Nanobody substitutions against a Pseudomonas Rid family hydrolase

The starting design was a 117-residue nanobody set against a mostly helical face of a Rid family hydrolase from Pseudomonas. Binding was never measured; every structure and outcome here is a computational prediction.

Target sequence: MSIGKCLSHIVVNKGTAYLTGQAPVDRDQGICGRARQVLALIGELLRSADTCEANINFAQLWLKHVVRDFLAMNSVWEEWISHESLPARATVEANLAADSILVDIALQAAID

Starting design: QVQLQESGGGLVQAGGSLRLSCAASGSLSSDTVVGWYRQAPGKQRELVAVILSTRIYYADSVKGRFTISRDNAKNTVYLQMDSLRPEDTAVYYCNAARPTYSTIGYWGQGTQVTVSS

Predicted starting complex, target first:
Amino acid sequence: MSIGKCLSHIVVNKGTAYLTGQAPVDRDQGICGRARQVLALIGELLRSADTCEANINFAQLWLKHVVRDFLAMNSVWEEWISHESLPARATVEANLAADSILVDIALQAAID
Amino acid sequence: QVQLQESGGGLVQAGGSLRLSCAASGSLSSDTVVGWYRQAPGKQRELVAVILSTRIYYADSVKGRFTISRDNAKNTVYLQMDSLRPEDTAVYYCNAARPTYSTIGYWGQGTQVTVSS
Repeated sequence: MSIGKCLSHIVVNKGTAYLTGQAPVDRDQGICGRARQVLALIGELLRSADTCEANINFAQLWLKHVVRDFLAMNSVWEEWISHESLPARATVEANLAADSILVDIALQAAID
Repeated sequence: QVQLQESGGGLVQAGGSLRLSCAASGSLSSDTVVGWYRQAPGKQRELVAVILSTRIYYADSVKGRFTISRDNAKNTVYLQMDSLRPEDTAVYYCNAARPTYSTIGYWGQGTQVTVSS
């Protein structure tokens, strides 16, 4: 797990992994490329906690431009997520921490 | 459960117009995002236009030429395409999903638009 000065990238407590919000590193891509980046980062964090996409309990998605970007982001999510065990999910429009961020995802997953 | 059916495609000369329809088999809630996408042979699918209630977005390549609109009484979303160009040639798809309460979006089967020079 990575430790910063004010947060951890992942916290494990009582069999649950809590992941910090993930935003794309390469912000010169469109929404699909950004979403794939974020989901790849999430996948790496999940594996570092000995869990996987199928164990996600809840995901919070923030989009800067929900009208423009939701359908494309949702298609990328649909291809990535386990269909055997779909998580709860909320998607909202928000001004994100930096003007260059179009998507941010935080989630929690069970550890088996 | 809701299915989408695209119609209105065809062959048209450059400068012409077409209107595409995306008809839903059931009622679409006001919080349903409905969008038009297109895919030309050998290219990735790209966004054309999206509507959510009264909020609208257009891709730069079609802005000023295409108009998306929604008729709630008919459960139909239209794409009016004017000043068509050969580079608008593609299969056009509609897609609908809700940001909340829905996990999987709905795609139509597509309608071919061919713009000859």

Residues are numbered sequentially along each chain, not by an antibody scheme. Binder V33 in CDR1 lay against target F70 and L71. Framework Y37 and CDR3 residue N95 also met target L71, while A97 and P99 of CDR3 met target F70. In CDR2, V50, L52 and R55 gathered around target V67, R55 formed a salt bridge with target E93, and Y57 rested on target R68. Each variant was built on the best design so far, called the working design.

The first variant changed L to H at position 52 and A to L at position 97, and its predicted binding was inferior to that of the starting design. H52 still met target V67 and L97 met target F70, but binder V33 lost target F70 and L71, and binder P99 lost target F70. The larger leucine may have pushed its neighbours off this hydrophobic patch. Neither substitution was kept.

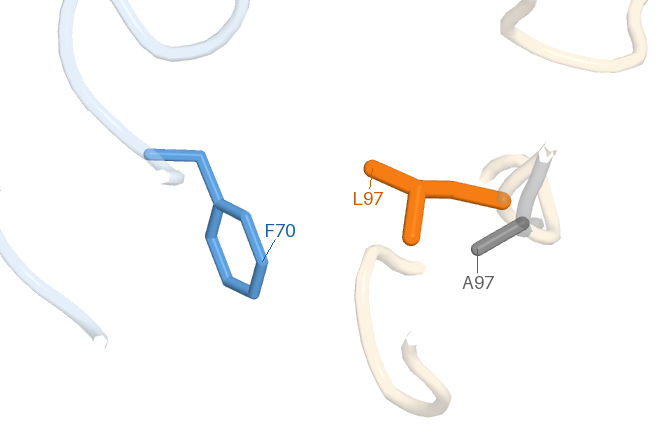
A to L at position 97 beside target F70, with the old binder laid onto the new pose, the old side chain gray, the new one orange and the target blue. Here and below, any dashes link polar atoms that lie close in one sampled model; only those that persist from model to model count as bonds in the text.

Following A to L at position 97 alone, the modelled complex was less stable. Alanine had sat against target F70, whereas the leucine variant could not be placed reliably. Leucine was thus unfavourable by itself, probably for lack of room, and was dropped.

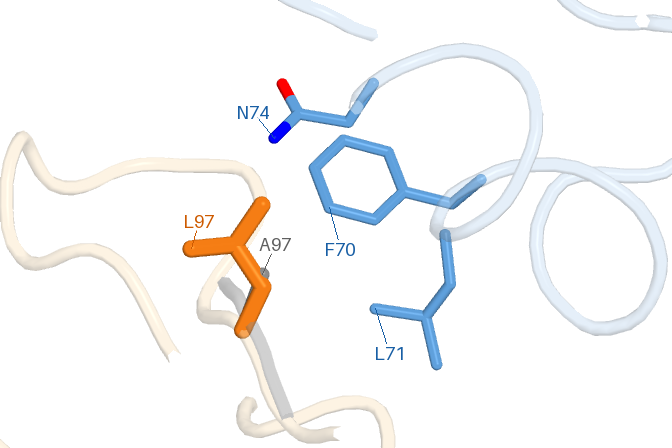
A to L at position 97, with target F70, L71 and N74.

For Y to N at position 57 with S to V at position 102, the prediction was impaired binding. Y57 had lain against target R68 and S102 had no lasting contact. The variant's placement was uncertain, so loss of the aromatic ring beside the arginine was only a possible cause. The starting design stayed.

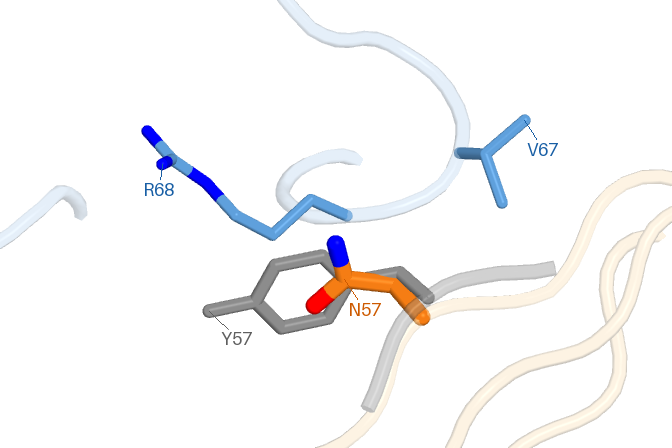
Y to N at position 57, with target V67 and R68.

Set against the working design, a variant with L to I at position 52 and T to E at position 100 was far inferior in predicted binding. L52 had covered target V67 and T100 had grazed target T91. No dependable binding arrangement emerged to show whether the altered branching or the new negative charge was responsible, and both were discarded.

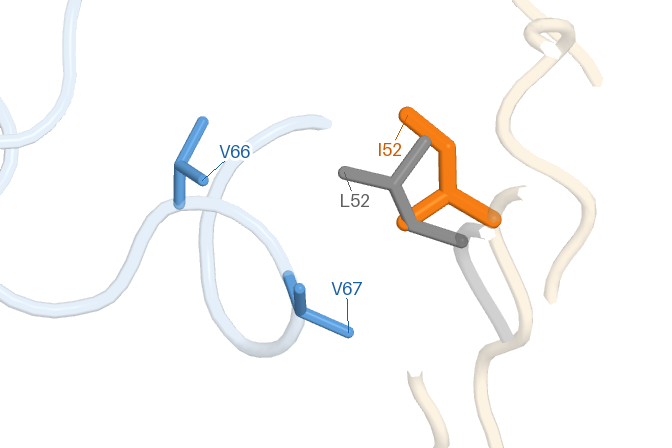
L to I at position 52, with target V66 and V67.

After S to Q at position 102 and G to L at position 105, the complex was predicted to be less stable. Q102, like the serine, found no steady partner, and the faint contact at binder position 105 moved from target N74 to E78. These small shifts did not explain the loss. The pair was dropped.

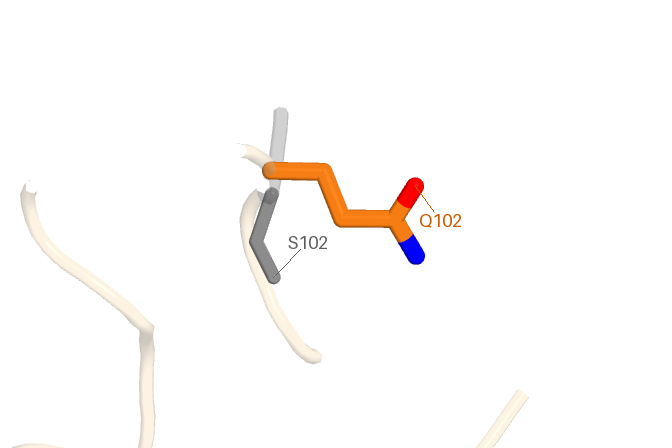
S to Q at position 102, with no target residue near enough to draw.

The model's result for A to Y at position 97 with I to L at position 104 was impaired binding. A97 had met target F70 and I104 had brushed target E78, but the variant had no trustworthy placement and was set aside. Crowding by tyrosine would agree with the leucine result at 97, although its effect was not isolated.

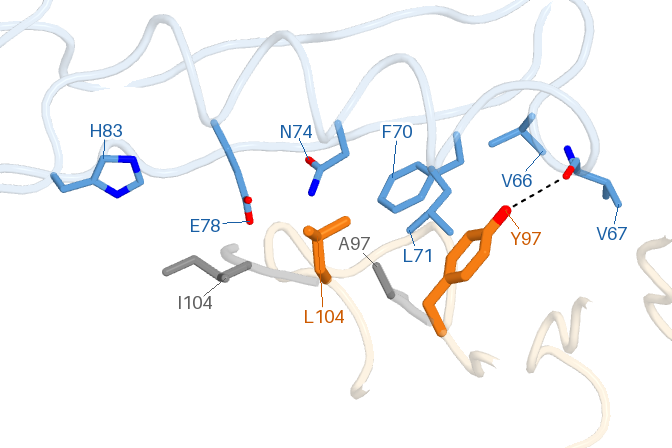
A to Y at position 97 and I to L at position 104, with target residues including F70, L71, N74 and E78.

With G to L at position 35, predicted binding fell far below that of the working design. G35 had only just reached target L71, and with leucine the nanobody could not be positioned with confidence. Having no side chain, glycine probably left space that the interface or the nanobody's own fold needed. It was retained.

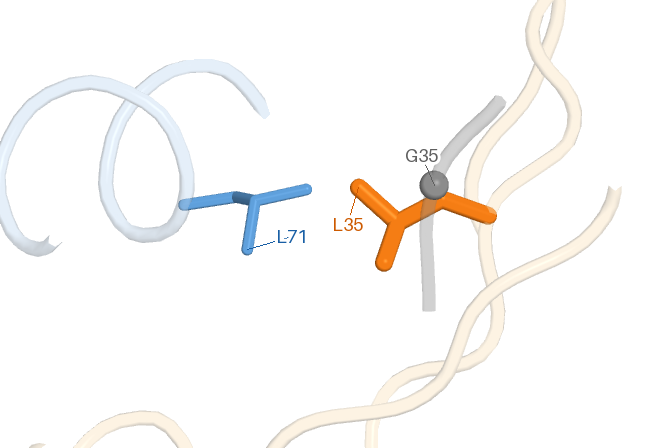
G to L at position 35, with target L71.

Following Y to W at position 57 and I to V at position 104, the modelled complex was about equally stable. Tryptophan lay against target R68 as tyrosine had, suggesting that either flat ring suited the arginine. V104 gave up a marginal contact with target E78. The working design was unchanged.

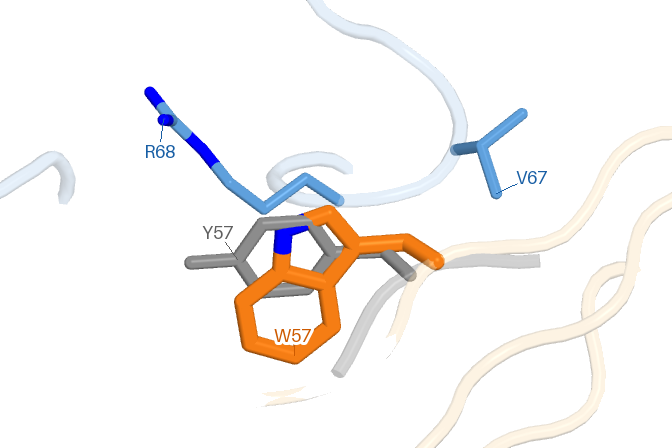
Y to W at position 57, with target V67 and R68.

For V to I at position 34 with I to V at position 104, the prediction was essentially unaltered binding. Binder residue 34 skimmed target L71 before and after, while V104 this time settled against target E78. That closer contact brought no evident gain, and neither substitution was carried forward.

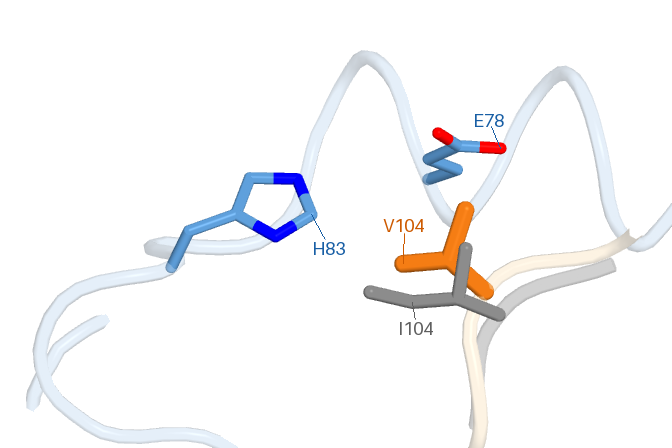
I to V at position 104, with target E78 and H83.

A variant with P to L at position 99 and Y to G at position 101 was superior to the working design in predicted binding. L99 kept the contact with target F70 and also reached T91 on a target strand. Neither Y101 nor G101 held a steady contact. Leucine's longer reach may have helped, as may a more flexible CDR3, but the two effects were not separated. This became the working design.

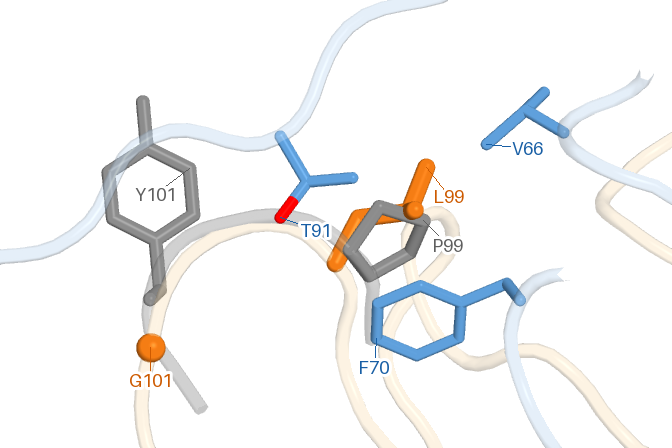
P to L at position 99 and Y to G at position 101, with target V66, F70 and T91.

After L to F at position 52 and Y to D at position 57, the computed complex was less stable. F52 still met target V67, and D57 touched target R68 without forming a salt bridge. Aspartate may have been a poor replacement for a broad ring, or phenylalanine too bulky. Neither was kept.

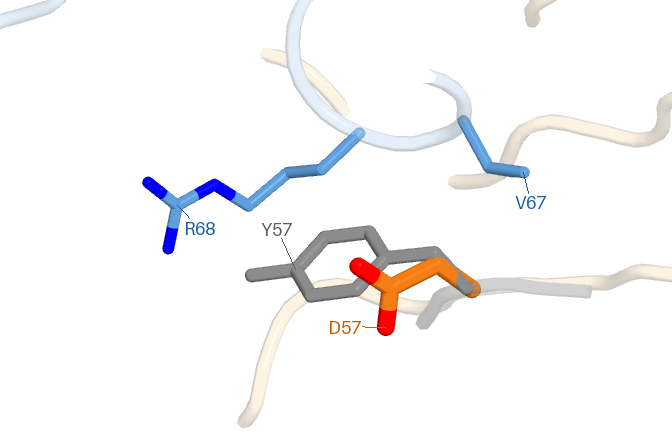
Y to D at position 57, with target V67 and R68.

Modelling R to V at position 55 with L to I at position 99 gave impaired binding. I99 retained target F70 and T91, and V55 retained target V67, but the salt bridge to target E93 was gone. Elsewhere, binder L47 lost contact with target R68, and a hydrogen bond to target E78 from binder T103 gave way to one from the backbone of binder G105. The missing charge pair was a plausible cause, and the variant was dropped.

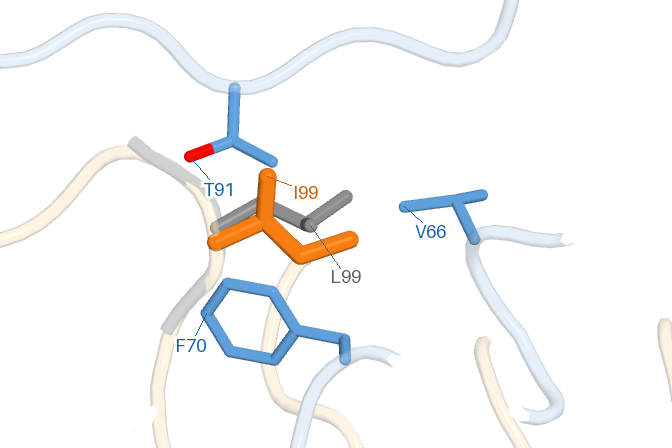
L to I at position 99, with target V66, F70 and T91.

Compared with the working design, V to L at position 50 gave inferior predicted binding. Valine had met only target V67; leucine reached target R68 and L71 as well, while binder L47 lost its contact with target R68. The longer side chain may have gained its contacts by crowding a site that was already well filled. Valine stayed.

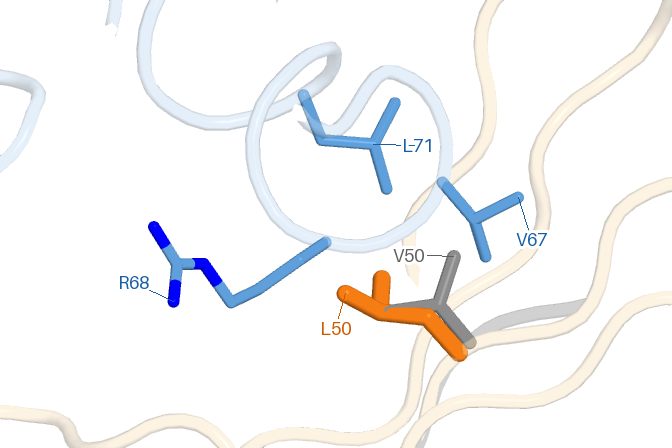
V to L at position 50, with target V67, R68 and L71.

Following R to F at position 55, the modelled complex was less stable. Phenylalanine preserved the contact with target V67 but could not pair with target E93. This single substitution suggested that arginine's charge mattered beyond its nonpolar stem, and R55 was retained.

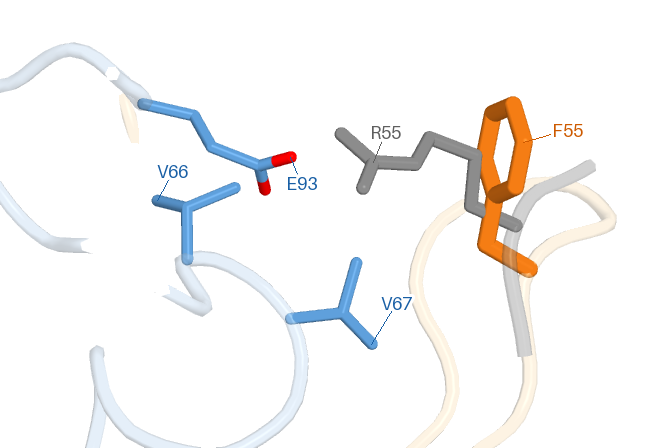
R to F at position 55, with target V66, V67 and E93.

For R to G at position 55 with I to F at position 56, the model returned impaired binding. G55 lost the salt bridge to target E93 and scarcely reached target V67, which F56 only grazed, as isoleucine had. The added ring apparently could not make up for the missing arginine, and both substitutions were discarded.

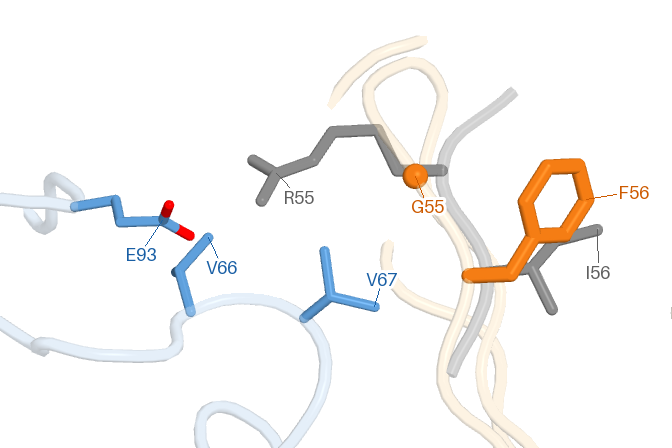
R to G at position 55 and I to F at position 56, with target V66, V67 and E93.

The variant with T to R at position 100 surpassed the working design in predicted binding. Neither residue held a steady contact with the target, so the contacts left the gain unexplained. R100 was carried forward with L99 and G101.

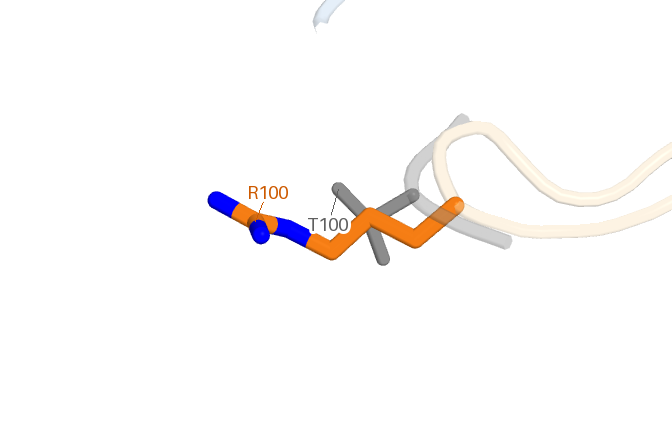
T to R at position 100, with no target residue near enough to draw.

After I to T at position 56 and S to R at position 102, the complex was predicted to be more stable. Binder residue 56 remained at the fringe of target V67. Where serine had lacked a partner, R102 lay against target L86 and hydrogen-bonded to its backbone. Binder A97 regained contact with target F70, and backbone-to-backbone hydrogen bonds joined binder L99 to target T91 and binder G101 to target R89. Arginine may have anchored CDR3 along the target strand, though a contribution from T56 could not be excluded. Both entered the working design.

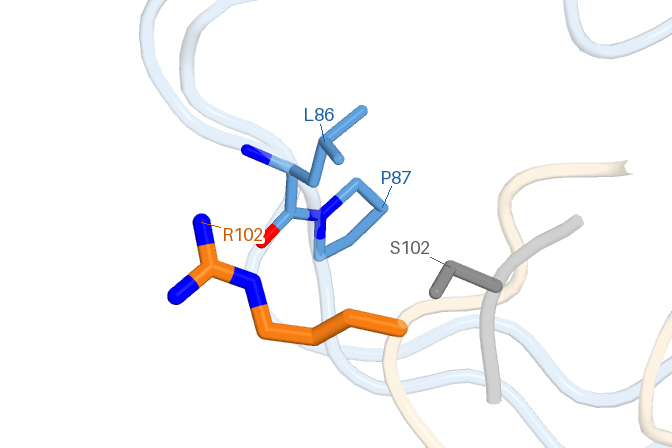
S to R at position 102 beside target L86 and P87, with the old binder laid onto the new pose.

The prediction for A to V at position 97 was impaired binding. Valine touched target L71 as well as F70, but the hydrogen bonds from binder L99, G101 and R102 to the target backbone were all lost. Even this small increase in bulk seemed to shift CDR3 off the strand, in keeping with the leucine and tyrosine variants. Alanine stayed.

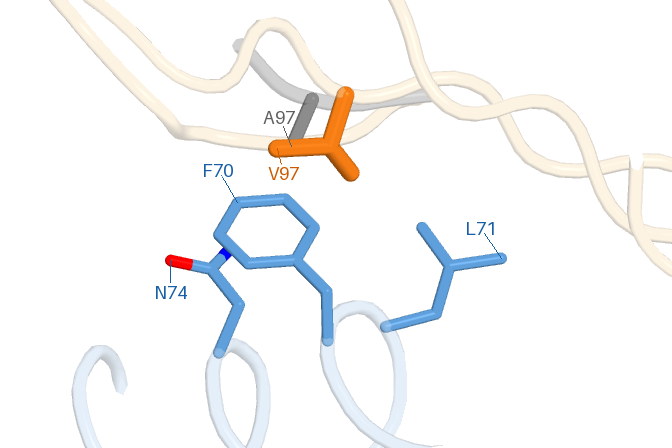
A to V at position 97, with target F70, L71 and N74.

The best design overall carried I to T at position 56, P to L at 99, T to R at 100, Y to G at 101 and S to R at 102. Its predicted binding was far better than that of the start, and its interface was modelled with confidence.

Final design: QVQLQESGGGLVQAGGSLRLSCAASGSLSSDTVVGWYRQAPGKQRELVAVILSTRTYYADSVKGRFTISRDNAKNTVYLQMDSLRPEDTAVYYCNAARLRGRTIGYWGQGTQVTVSS

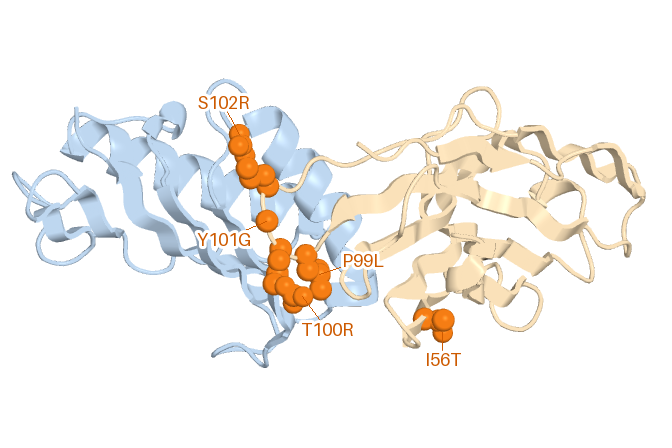
The whole final complex, with the target pale blue, the binder pale orange and side chains that differ from the start as orange spheres.

The predictions favoured a binder that covered the target's hydrophobic helical patch without overfilling it: binder V33, Y37 and A97 over target F70 and L71, and binder V50 and L52 on target V67. At the rim, they favoured arginine at binder position 55 to pair with target E93, and an aromatic ring at 57 against target R68.

They also favoured a CDR3 that followed the neighbouring target strand and loop. In the final model, binder L99 spanned target F70 and T91, binder R100 lay on target A90, and binder L99 and G101 paired their backbones with target T91 and R89. Binder R102 and I104 met target L86, with the arginine bonding to its backbone, while binder T103 and the G105 backbone hydrogen-bonded to target R89 and E78, respectively. The changes to avoid, by these predictions, were added bulk at binder positions 35, 50 and 97 and removal of the charge at 55. Replacing binder L52 or giving up the ring at 57 also looked unfavourable, although those changes were only tried alongside others.